The target was a tail assembly chaperone, a kind of protein that helps bacteriophages build their tails. The sequence used may represent just one domain.

Target sequence: MEKINAIKGGTEVQVNDKGDTIVCNFGSQEFYADFTELIDNLEKVKKYVAAEEFMRKPEIEQLRIMIGKTNEIMSDIDRVFGERTCKKVFGEITPSPILITDFFDQIIPIAQRYANGRNKELWEKYSRERNGGNINHNRNRQNRRHHK

Starting design, a 93-residue minibinder: DDDRYLNVYVYPPPDDDPFPAFPLELSDDPPDDEPYDDPDVVPINININDLDDETIIRRVLRPVREKFGGIDPEEALLRVTFQLRLFLWELDR

This is the structural model for those sequences.
């Protein structure tokens, strides 16, 4: 039987000390759409729980709402990063908002490094095609704008 | 100090890859009026104080779609949106 590993089509990220991994499919339009939607939903939840209307609710109601939103986020995480991702990352508990934020604080820089690496690779290919390898001239103009 | 700018430079894709580069950066310098040397590159500069979803759609996503219509515009829009959401997450820390 031949092995087909989704990791070869994406970036493998270790998520606990046991060596469990999840896959970030930076080459997939579906992953980009799902990840972007998940980030958007997290920001909407952050805005919602910071709003005066939410802060005026009784603490018990605030907790019930947060549990519901947490369950939705956990389902979305498993959809985006693969089955059992929340179990690998958070174990058998329902994570607090702090733990969920900590997860994304660690994943987002990894995603940025891959996006920046692709941007640099693509920019270098384009510059080489356009200028016959004279990248320094174009880079100096861009560096003058944003060097500091 | 309060005026920081998000700079986006959108490059056409190279011949052997359908995906355009979208480097992002922060700058303390206001935009200058000089034309960019390469007419195929789209320079975009947004004051961080004006960042919201509508501004990103209008100032970044729409020009990218208009400029690179020969590229898969939905893929380009998805990748631009992805990179901007990553950047906004880091700013909100």
């Amino acid at each position: 039987m031949e092995k087909i590993n989704a990791i070869k089509g994406g970036t493998e990220v270790q998520v606990n000390d046991k060596g469990d991994t999840i896959v970030c499919n930076f080459g997939s339009q579906e992953f980009y759409a799902d990840f972007t939607e998940l980030i958007d939903n997290l920001e909407k939840v952050k805005k919602y729980v910071a709003a005066e209307e939410f802060m005026r609710k009784p603490e018990i109601e605030q907790l019930r709402i947060m549990i519901g939103k947490t369950n939705e986020i956990m389902s979305d995480i498993d959809r985006v990063f693969g089955e059992r991702t929340c179990k690998k990352v958070f174990g058998e508990i329902t994570p607090s908002p702090i733990l969920i934020t900590d997860f994304f604080d660690q994943i987002i820089p990894i995603a940025q490094r891959y996006a920046n690496g692709r941007n640099k690779e693509l920019w270098e290919k384009y510059s080489r095609e356009r200028n016959g390898g004279n990248i320094n001239h174009n880079r100096n103009r861009q560096n003058r704008r944003h060097h500091k | 100090d309060d005026d920081r700018y998000l700079n986006v430079y959108v490059y056409p894709p190279p011949d052997d890859d359908p995906f355009p580069a979208f480097p992002l950066e922060l700058s303390d310098d206001p935009p200058d009026d000089e034309p960019y040397d390469d007419p195929d590159v789209v320079p975009i500069n947004i004051n961080i104080n004006d960042l919201d979803d509508e501004t990103i759609i209008r100032r970044v996503l729409r020009p990218v779609r208009e400029k690179f219509g020969g590229i898969d515009p939905e893929e380009a829009l998805l990748r631009v949106t992805f990179q901007l959401r990553l950047f906004l997450w880091e700013l909100d820390r």

The site was largely helical. The binder's second helix lay along a patch of target residues that included Y32, F35, I39, F104 and I108, with the acidic D40 and D105 nearby. Binder loops met the target's stretch from R118 to R130, which mixed charged and aromatic side chains.

All structures and outcomes here were computed, and none came from a binding experiment. Each candidate was made from the baseline, the best design up to that point, and compared with it. Mutations always refer to the binder.

## Candidate 1: Y11R and D15P

The loop mutations Y11R and D15P gave a predicted loss. Binder Y11 had rested against target W123 and Y126 and hydrogen-bonded to W123, while D15 had made a backbone hydrogen bond to target E129. Arginine removes the ring and proline restricts the backbone, but the complex could not be modelled reliably, so the cause stayed open. The baseline was unchanged.

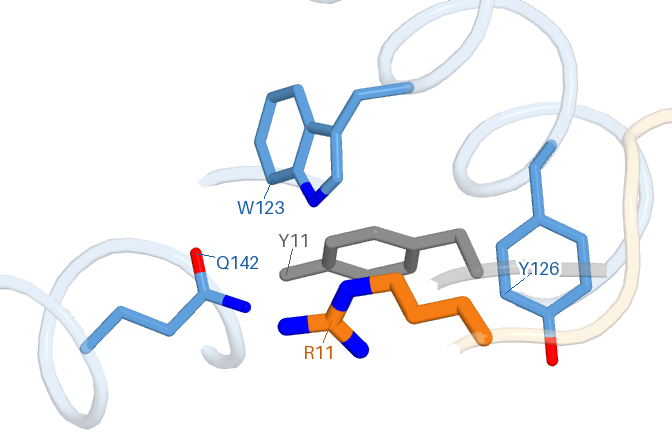
Y11R overlaid on the earlier pose near target W123, Y126 and Q142, with the old side chain gray, the new one orange and target residues blue. The close-ups each come from a single predicted structure, whose polar contacts are dashed; some don't hold up in repeat predictions, and the text doesn't count them.

## Candidate 2: D15T and F22S

For D15T with F22S, both in loops, the predicted effect was negative. Threonine removed an acid close to the acidic target E129, seemingly a sensible exchange. Binder F22 had bonded to target N119 through its backbone, so its ring may have served to support the loop. No dependable binding geometry emerged to test this, and both mutations were dropped.

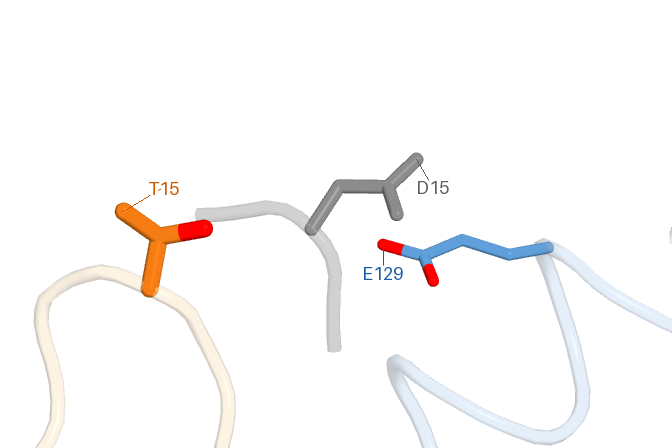
D15T overlaid on the earlier pose, beside target E129.

## Candidate 3: R79W and Q83N

R79W and Q83N, in the second helix, produced a large predicted gain. Binder R79 had touched and hydrogen-bonded to target Y32. Tryptophan still met Y32, but also spread across A115, R118 and N119, with a hydrogen bond to N119. At position 83, the shorter asparagine traded contact with target A115 for its own hydrogen bond to N119.

A broad ring beside a compact polar group probably filled this surface better, although their contributions could not be separated. The pair became part of the baseline.

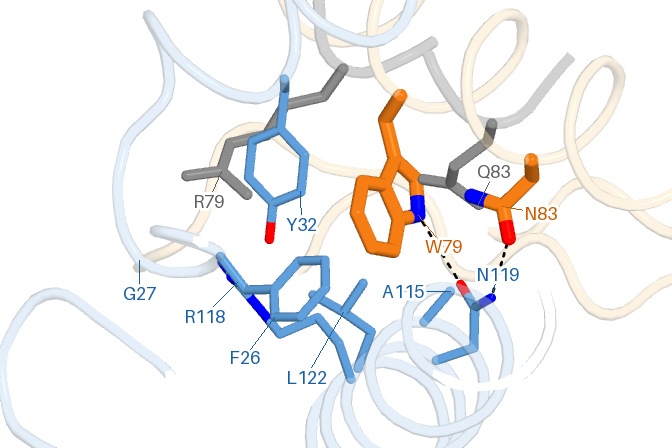
R79W and Q83N with target residues including Y32, A115, R118 and N119.

## Candidate 4: D17E

The single loop mutation D17E was expected to help. Binder D17 already formed salt bridges with target R118 and K125 and touched L122. Glutamate kept these and also lay against K125, while binder D15 gained a backbone hydrogen bond to that lysine. The extra methylene probably let the acid settle more comfortably between the basic side chains. E17 was carried forward.

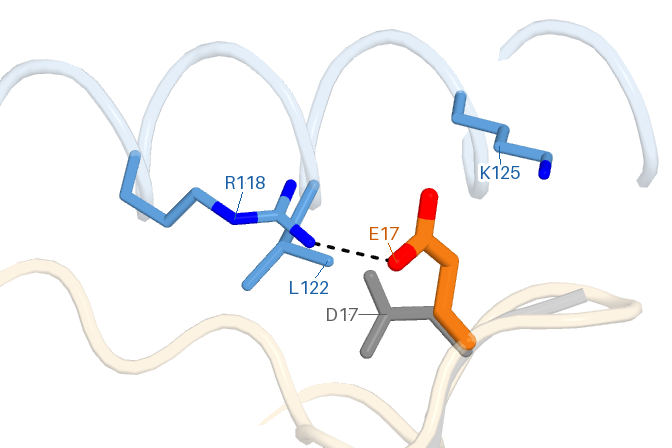
D17E with target R118, L122 and K125.

## Candidate 5: F22H and D92H

A large predicted loss followed F22H and D92H. Histidine replaced the loop phenylalanine whose backbone bonded to target N119, and also a helix aspartate that sat unfavorably near target E43. With no trustworthy model of the complex, neither could be blamed alone. This candidate, like the one containing F22S, hinted that the loop preferred phenylalanine. It was discarded.

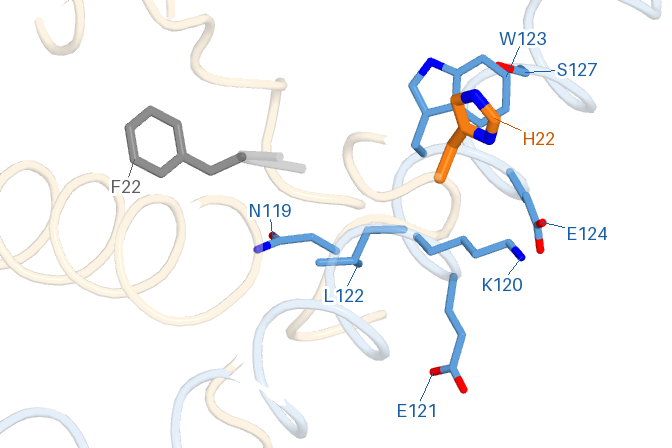
F22H overlaid on the earlier pose, near target residues including N119, L122 and W123.

## Candidate 6: Y11F and F19M

Y11F together with F19M was expected to hurt greatly. In the binder's loops, Y11 had leaned on target W123 and Y126, and F19 on target Y32. The mutations removed a hydroxyl from one and swapped the other's ring for a flexible chain. Both looked conservative, yet the binder could no longer be placed with confidence, and the old contacts did not show why. The baseline stood.

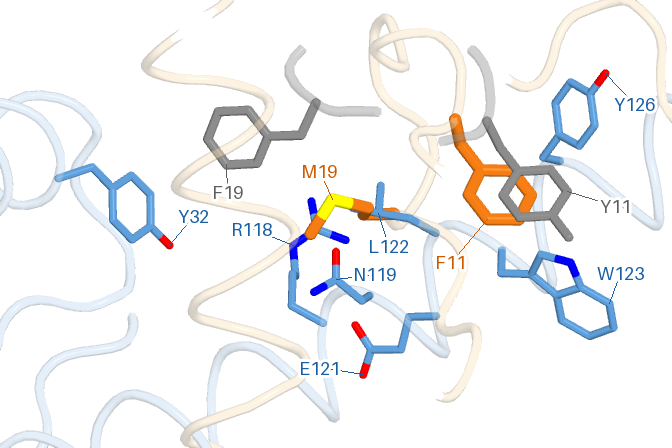
Y11F and F19M overlaid on the earlier pose, with target residues including Y32, W123 and Y126.

## Candidate 7: N83I and R85P

The predicted effect of N83I and R85P was strongly negative. Binder N83 had hydrogen-bonded to target N119, and R85 had touched target I39 while forming a salt bridge with D40. Neither replacement side chain can make those polar interactions, and proline tends to break a helix. Either problem might explain why no convincing complex was found. Neither mutation was kept.

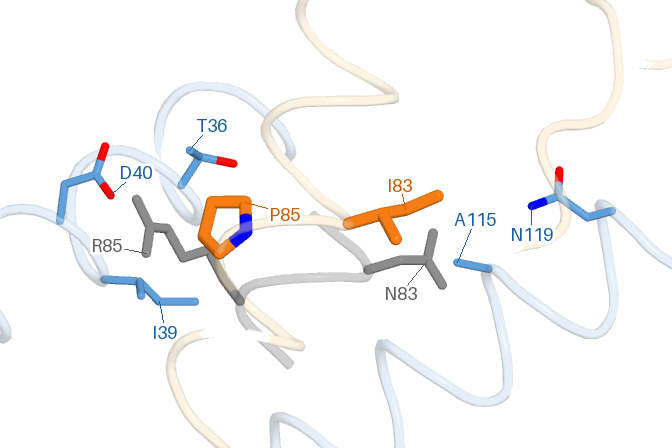
R85P and N83I with target T36, I39, D40, A115 and N119.

## Candidate 8: P14E, L86Q and R93Q

Combining P14E, L86Q and R93Q brought a large predicted loss. In the binder, loop residue P14 had met target L122, K125 and Y126, helix residue L86 had nestled among F35, I108, A111 and Q112, and terminal R93 had paired with D105. The binding mode became uncertain. Putting polar groups at largely nonpolar contacts while removing a salt bridge was a plausible cause, and the candidate was set aside.

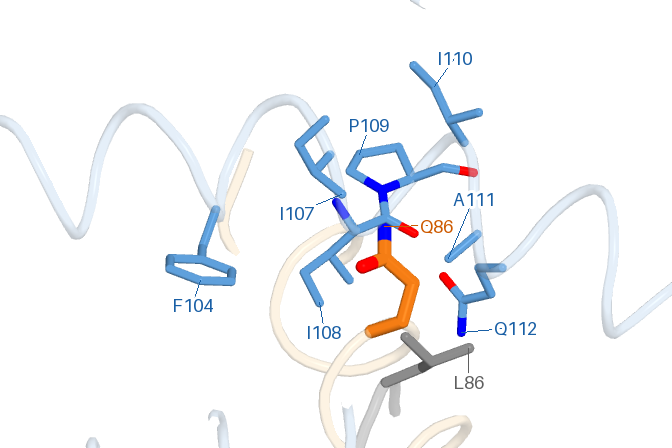
L86Q overlaid on the earlier pose, near target residues including I108, A111 and Q112.

## Candidate 9: D50G and E90Q

D50G with E90Q yielded a predicted gain. Binder loop position 50 made no consistent target contact in either form. In the helix, Q90 kept the glutamate's contact with target I108 and added a hydrogen bond to Q112. A neutral amide may suit that hydrophobic edge better than an acid.

Elsewhere, binder D52 gained a salt bridge with target K47, although R93 lost its bridge to D105, and binder D53 and E54 approached target acids. Glycine could have contributed by loosening its loop. Both mutations entered the baseline.

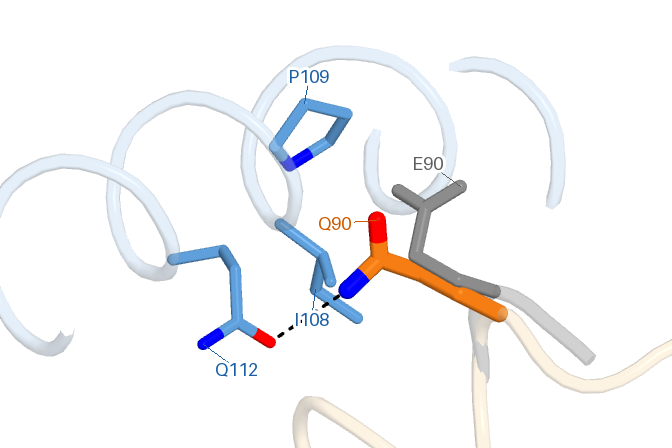
E90Q with target I108, P109 and Q112.

## Candidate 10: Y11N and N83D

Y11N and N83D were expected to hurt considerably. Asparagine offered much less surface to target W123 and Y126 than the binder's loop tyrosine had. In the helix, aspartate kept the size of N83 but added charge and could no longer donate a hydrogen bond to target N119. These explanations remained tentative because the modelled complex was unreliable. The baseline was retained.

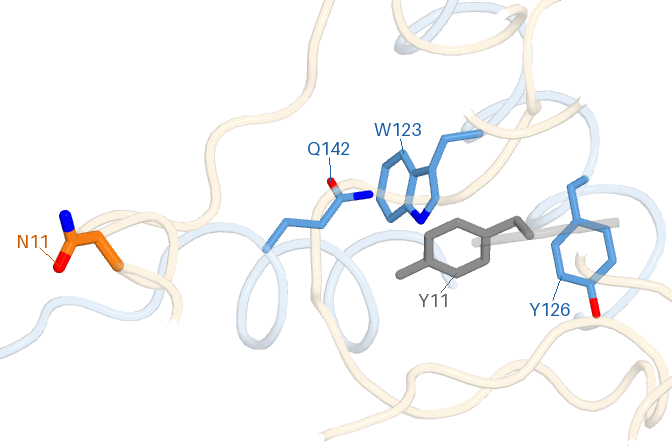
Y11N overlaid on the earlier pose, with target W123, Y126 and Q142.

## Candidate 11: Y36D, E75G and Q90N

The predicted effect of Y36D, E75G and Q90N was essentially neutral. Binder loop position 36 turned a contact with target R141 into a salt bridge. In the helix, G75 gave up contact with target Q29, and the shorter N90 lost the hydrogen bond to Q112 and only grazed I108. Gains and losses may have cancelled, and none of the mutations was adopted.

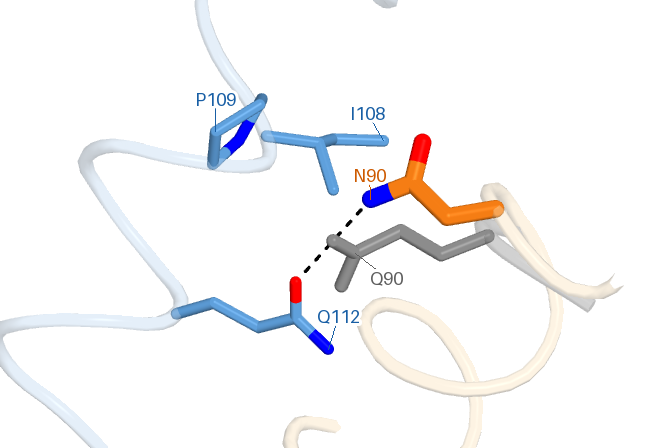
Q90N with target I108, P109 and Q112.

## Candidate 12: Y9Q and E25H

Y9Q and E25H, in the binder's strands, led to a large predicted loss. Y9 had only brushed target R141 and R144, and neither E25 nor either replacement held a lasting target contact. Nevertheless, the binder moved: D15 lost its contacts with target K125 and E129, and F19 left Y32. The strands may have helped position the loop between them, since direct contacts did not explain the result. The pair was rejected.

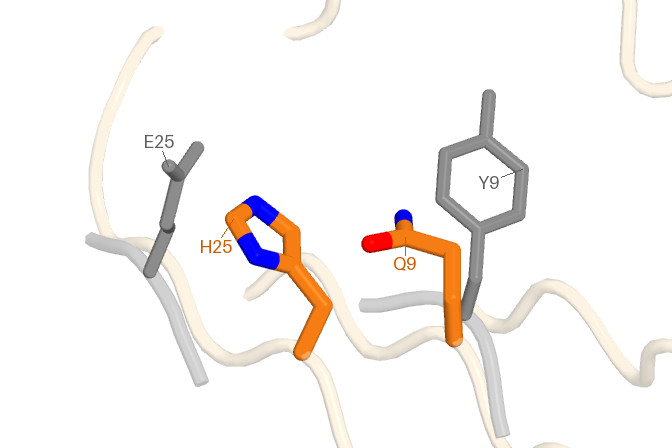
E25H and Y9Q with the old binder overlaid on the new pose and no target residue near enough to draw.

## Candidate 13: Y36F and D38M

For the loop pair Y36F and D38M, the predicted effect was sharply negative. Binder Y36 had touched target R141, while D38 had hydrogen-bonded to Y126 and formed a salt bridge with R130. No credible bound arrangement was obtained. Losing the acid seemed the likelier cause, as methionine cannot pair with arginine, but it was not tested alone. The baseline stayed.

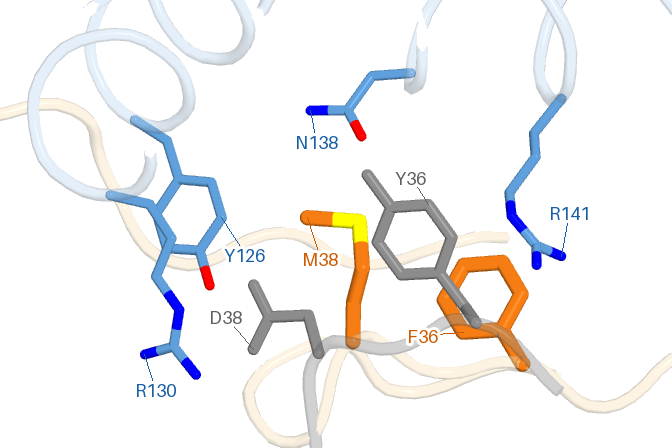
D38M and Y36F overlaid on the earlier pose, with target Y126, R130, N138 and R141.

## Candidate 14: A21L, D29N and D52E

The loop mutations A21L, D29N and D52E made no clear predicted difference. Binder L21 kept alanine's contact with target L122 but not W123, N29 lost a glancing contact with K148, and E52 preserved the salt bridge to K47. Nearby, binder P23 gained contact with L122 and W123, while F19 left Y32 and L122, and F22 lost its bond to N119. This looked like an even exchange, and it was not kept.

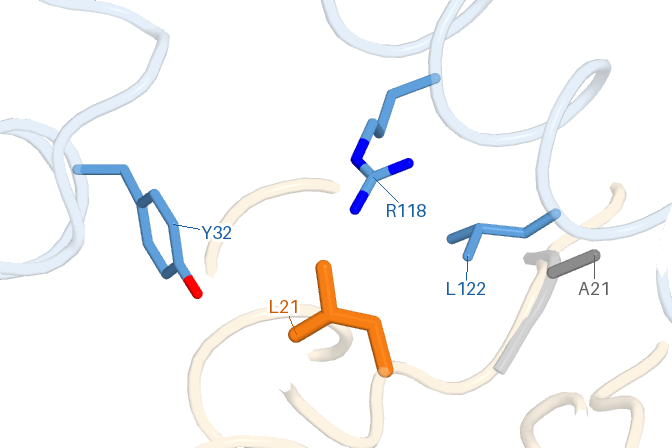
A21L with target Y32, R118 and L122, the old binder overlaid on the new pose.

## Candidate 15: Y11L, D15P and A21L

Y11L, D15P and A21L, all in loops, were expected to help. The binder repositioned, and L11 kept tyrosine's contacts with target W123 and Y126 while also reaching I135. P15 gave up backbone hydrogen bonds to target K125 and E129 and removed an acid near E129, although binder D16 now approached that residue. L21 and its neighbors rearranged as in candidate 14.

Leucine's fit among the hydrophobic residues around position 11 was a plausible benefit, but no mutation was isolated. D15P had also appeared in a predicted loss and A21L in a neutral result, so context mattered. All three joined the baseline.

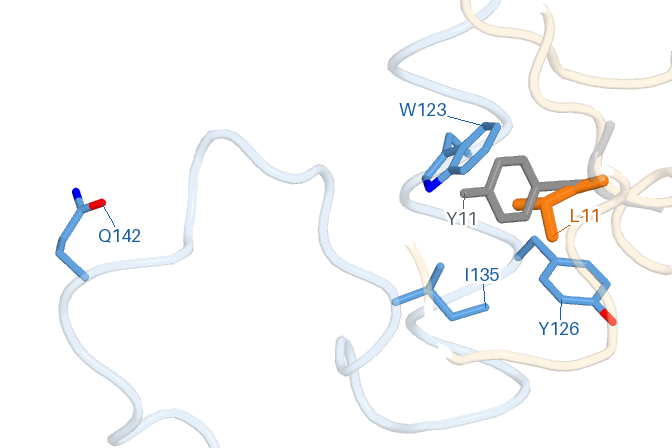
Y11L with target W123, Y126, I135 and Q142.

## Candidate 16: E25V, G70D and D92N

With E25V, G70D and D92N, the predicted effect was negligible. Binder strand position 25 touched target W123 as either glutamate or valine. Loop position 70 and helix position 92 made no persistent target contact before or after. Binder Y36 and D38 lost contacts with target N136 and N131, respectively, at little apparent cost. The baseline was left as it was.

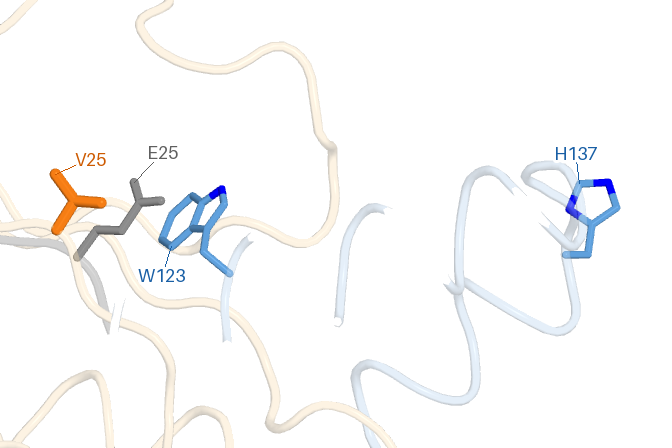
E25V with target W123 and H137.

## What the target favored

Candidate 15 was the best design overall, a large predicted gain over the start. It carried Y11L, D15P, D17E, A21L, D50G, R79W, Q83N and E90Q.

Final sequence: DDDRYLNVYVLPPPPDEPFPLFPLELSDDPPDDEPYDDPDVVPINININGLDDETIIRRVLRPVREKFGGIDPEEALLWVTFNLRLFLWQLDR

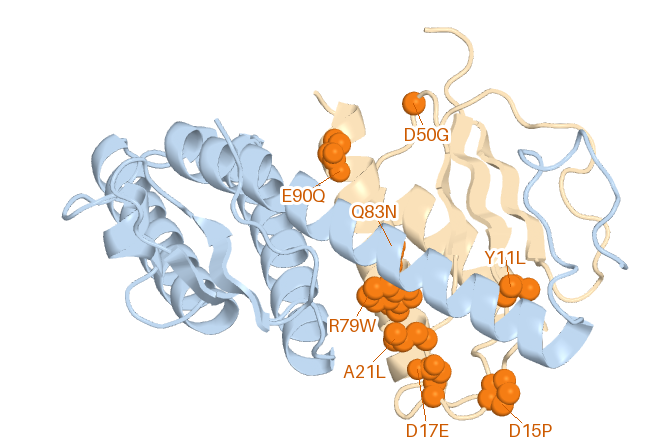
The final complex, with the target pale blue, the binder pale orange and side chains that differ from the start as orange spheres.

Along the binder's second helix, the predictions favored a broad aromatic at 79, spanning target Y32 to N119, together with a small amide at 83 bonding to N119. Hydrophobic F82, L86 and W89 covered the target patch around F35, I39 and I108. Glutamine at 90 reached target Q112, and arginines at 85 and 93 paired with D40 and D105 in the final model.

In the loops, the predictions favored nonpolar L11, P14, L21 and P23 against target L122, W123 and Y126. Acids suited the target's basic residues, with binder E17 facing R118 and K125, D38 and D40 facing R130, and D52 facing K47. The preference for glutamate over aspartate at 17 was the only one established by a single mutation.

The remaining cautions came from combined mutations and were less certain. The predictions disfavored proline within the second helix, polar replacements at 11, 14 or 86, and the loss of N83 or D38. They also argued for care with F22 and the strands, where side chains with little direct target contact may have held the binding loops in place.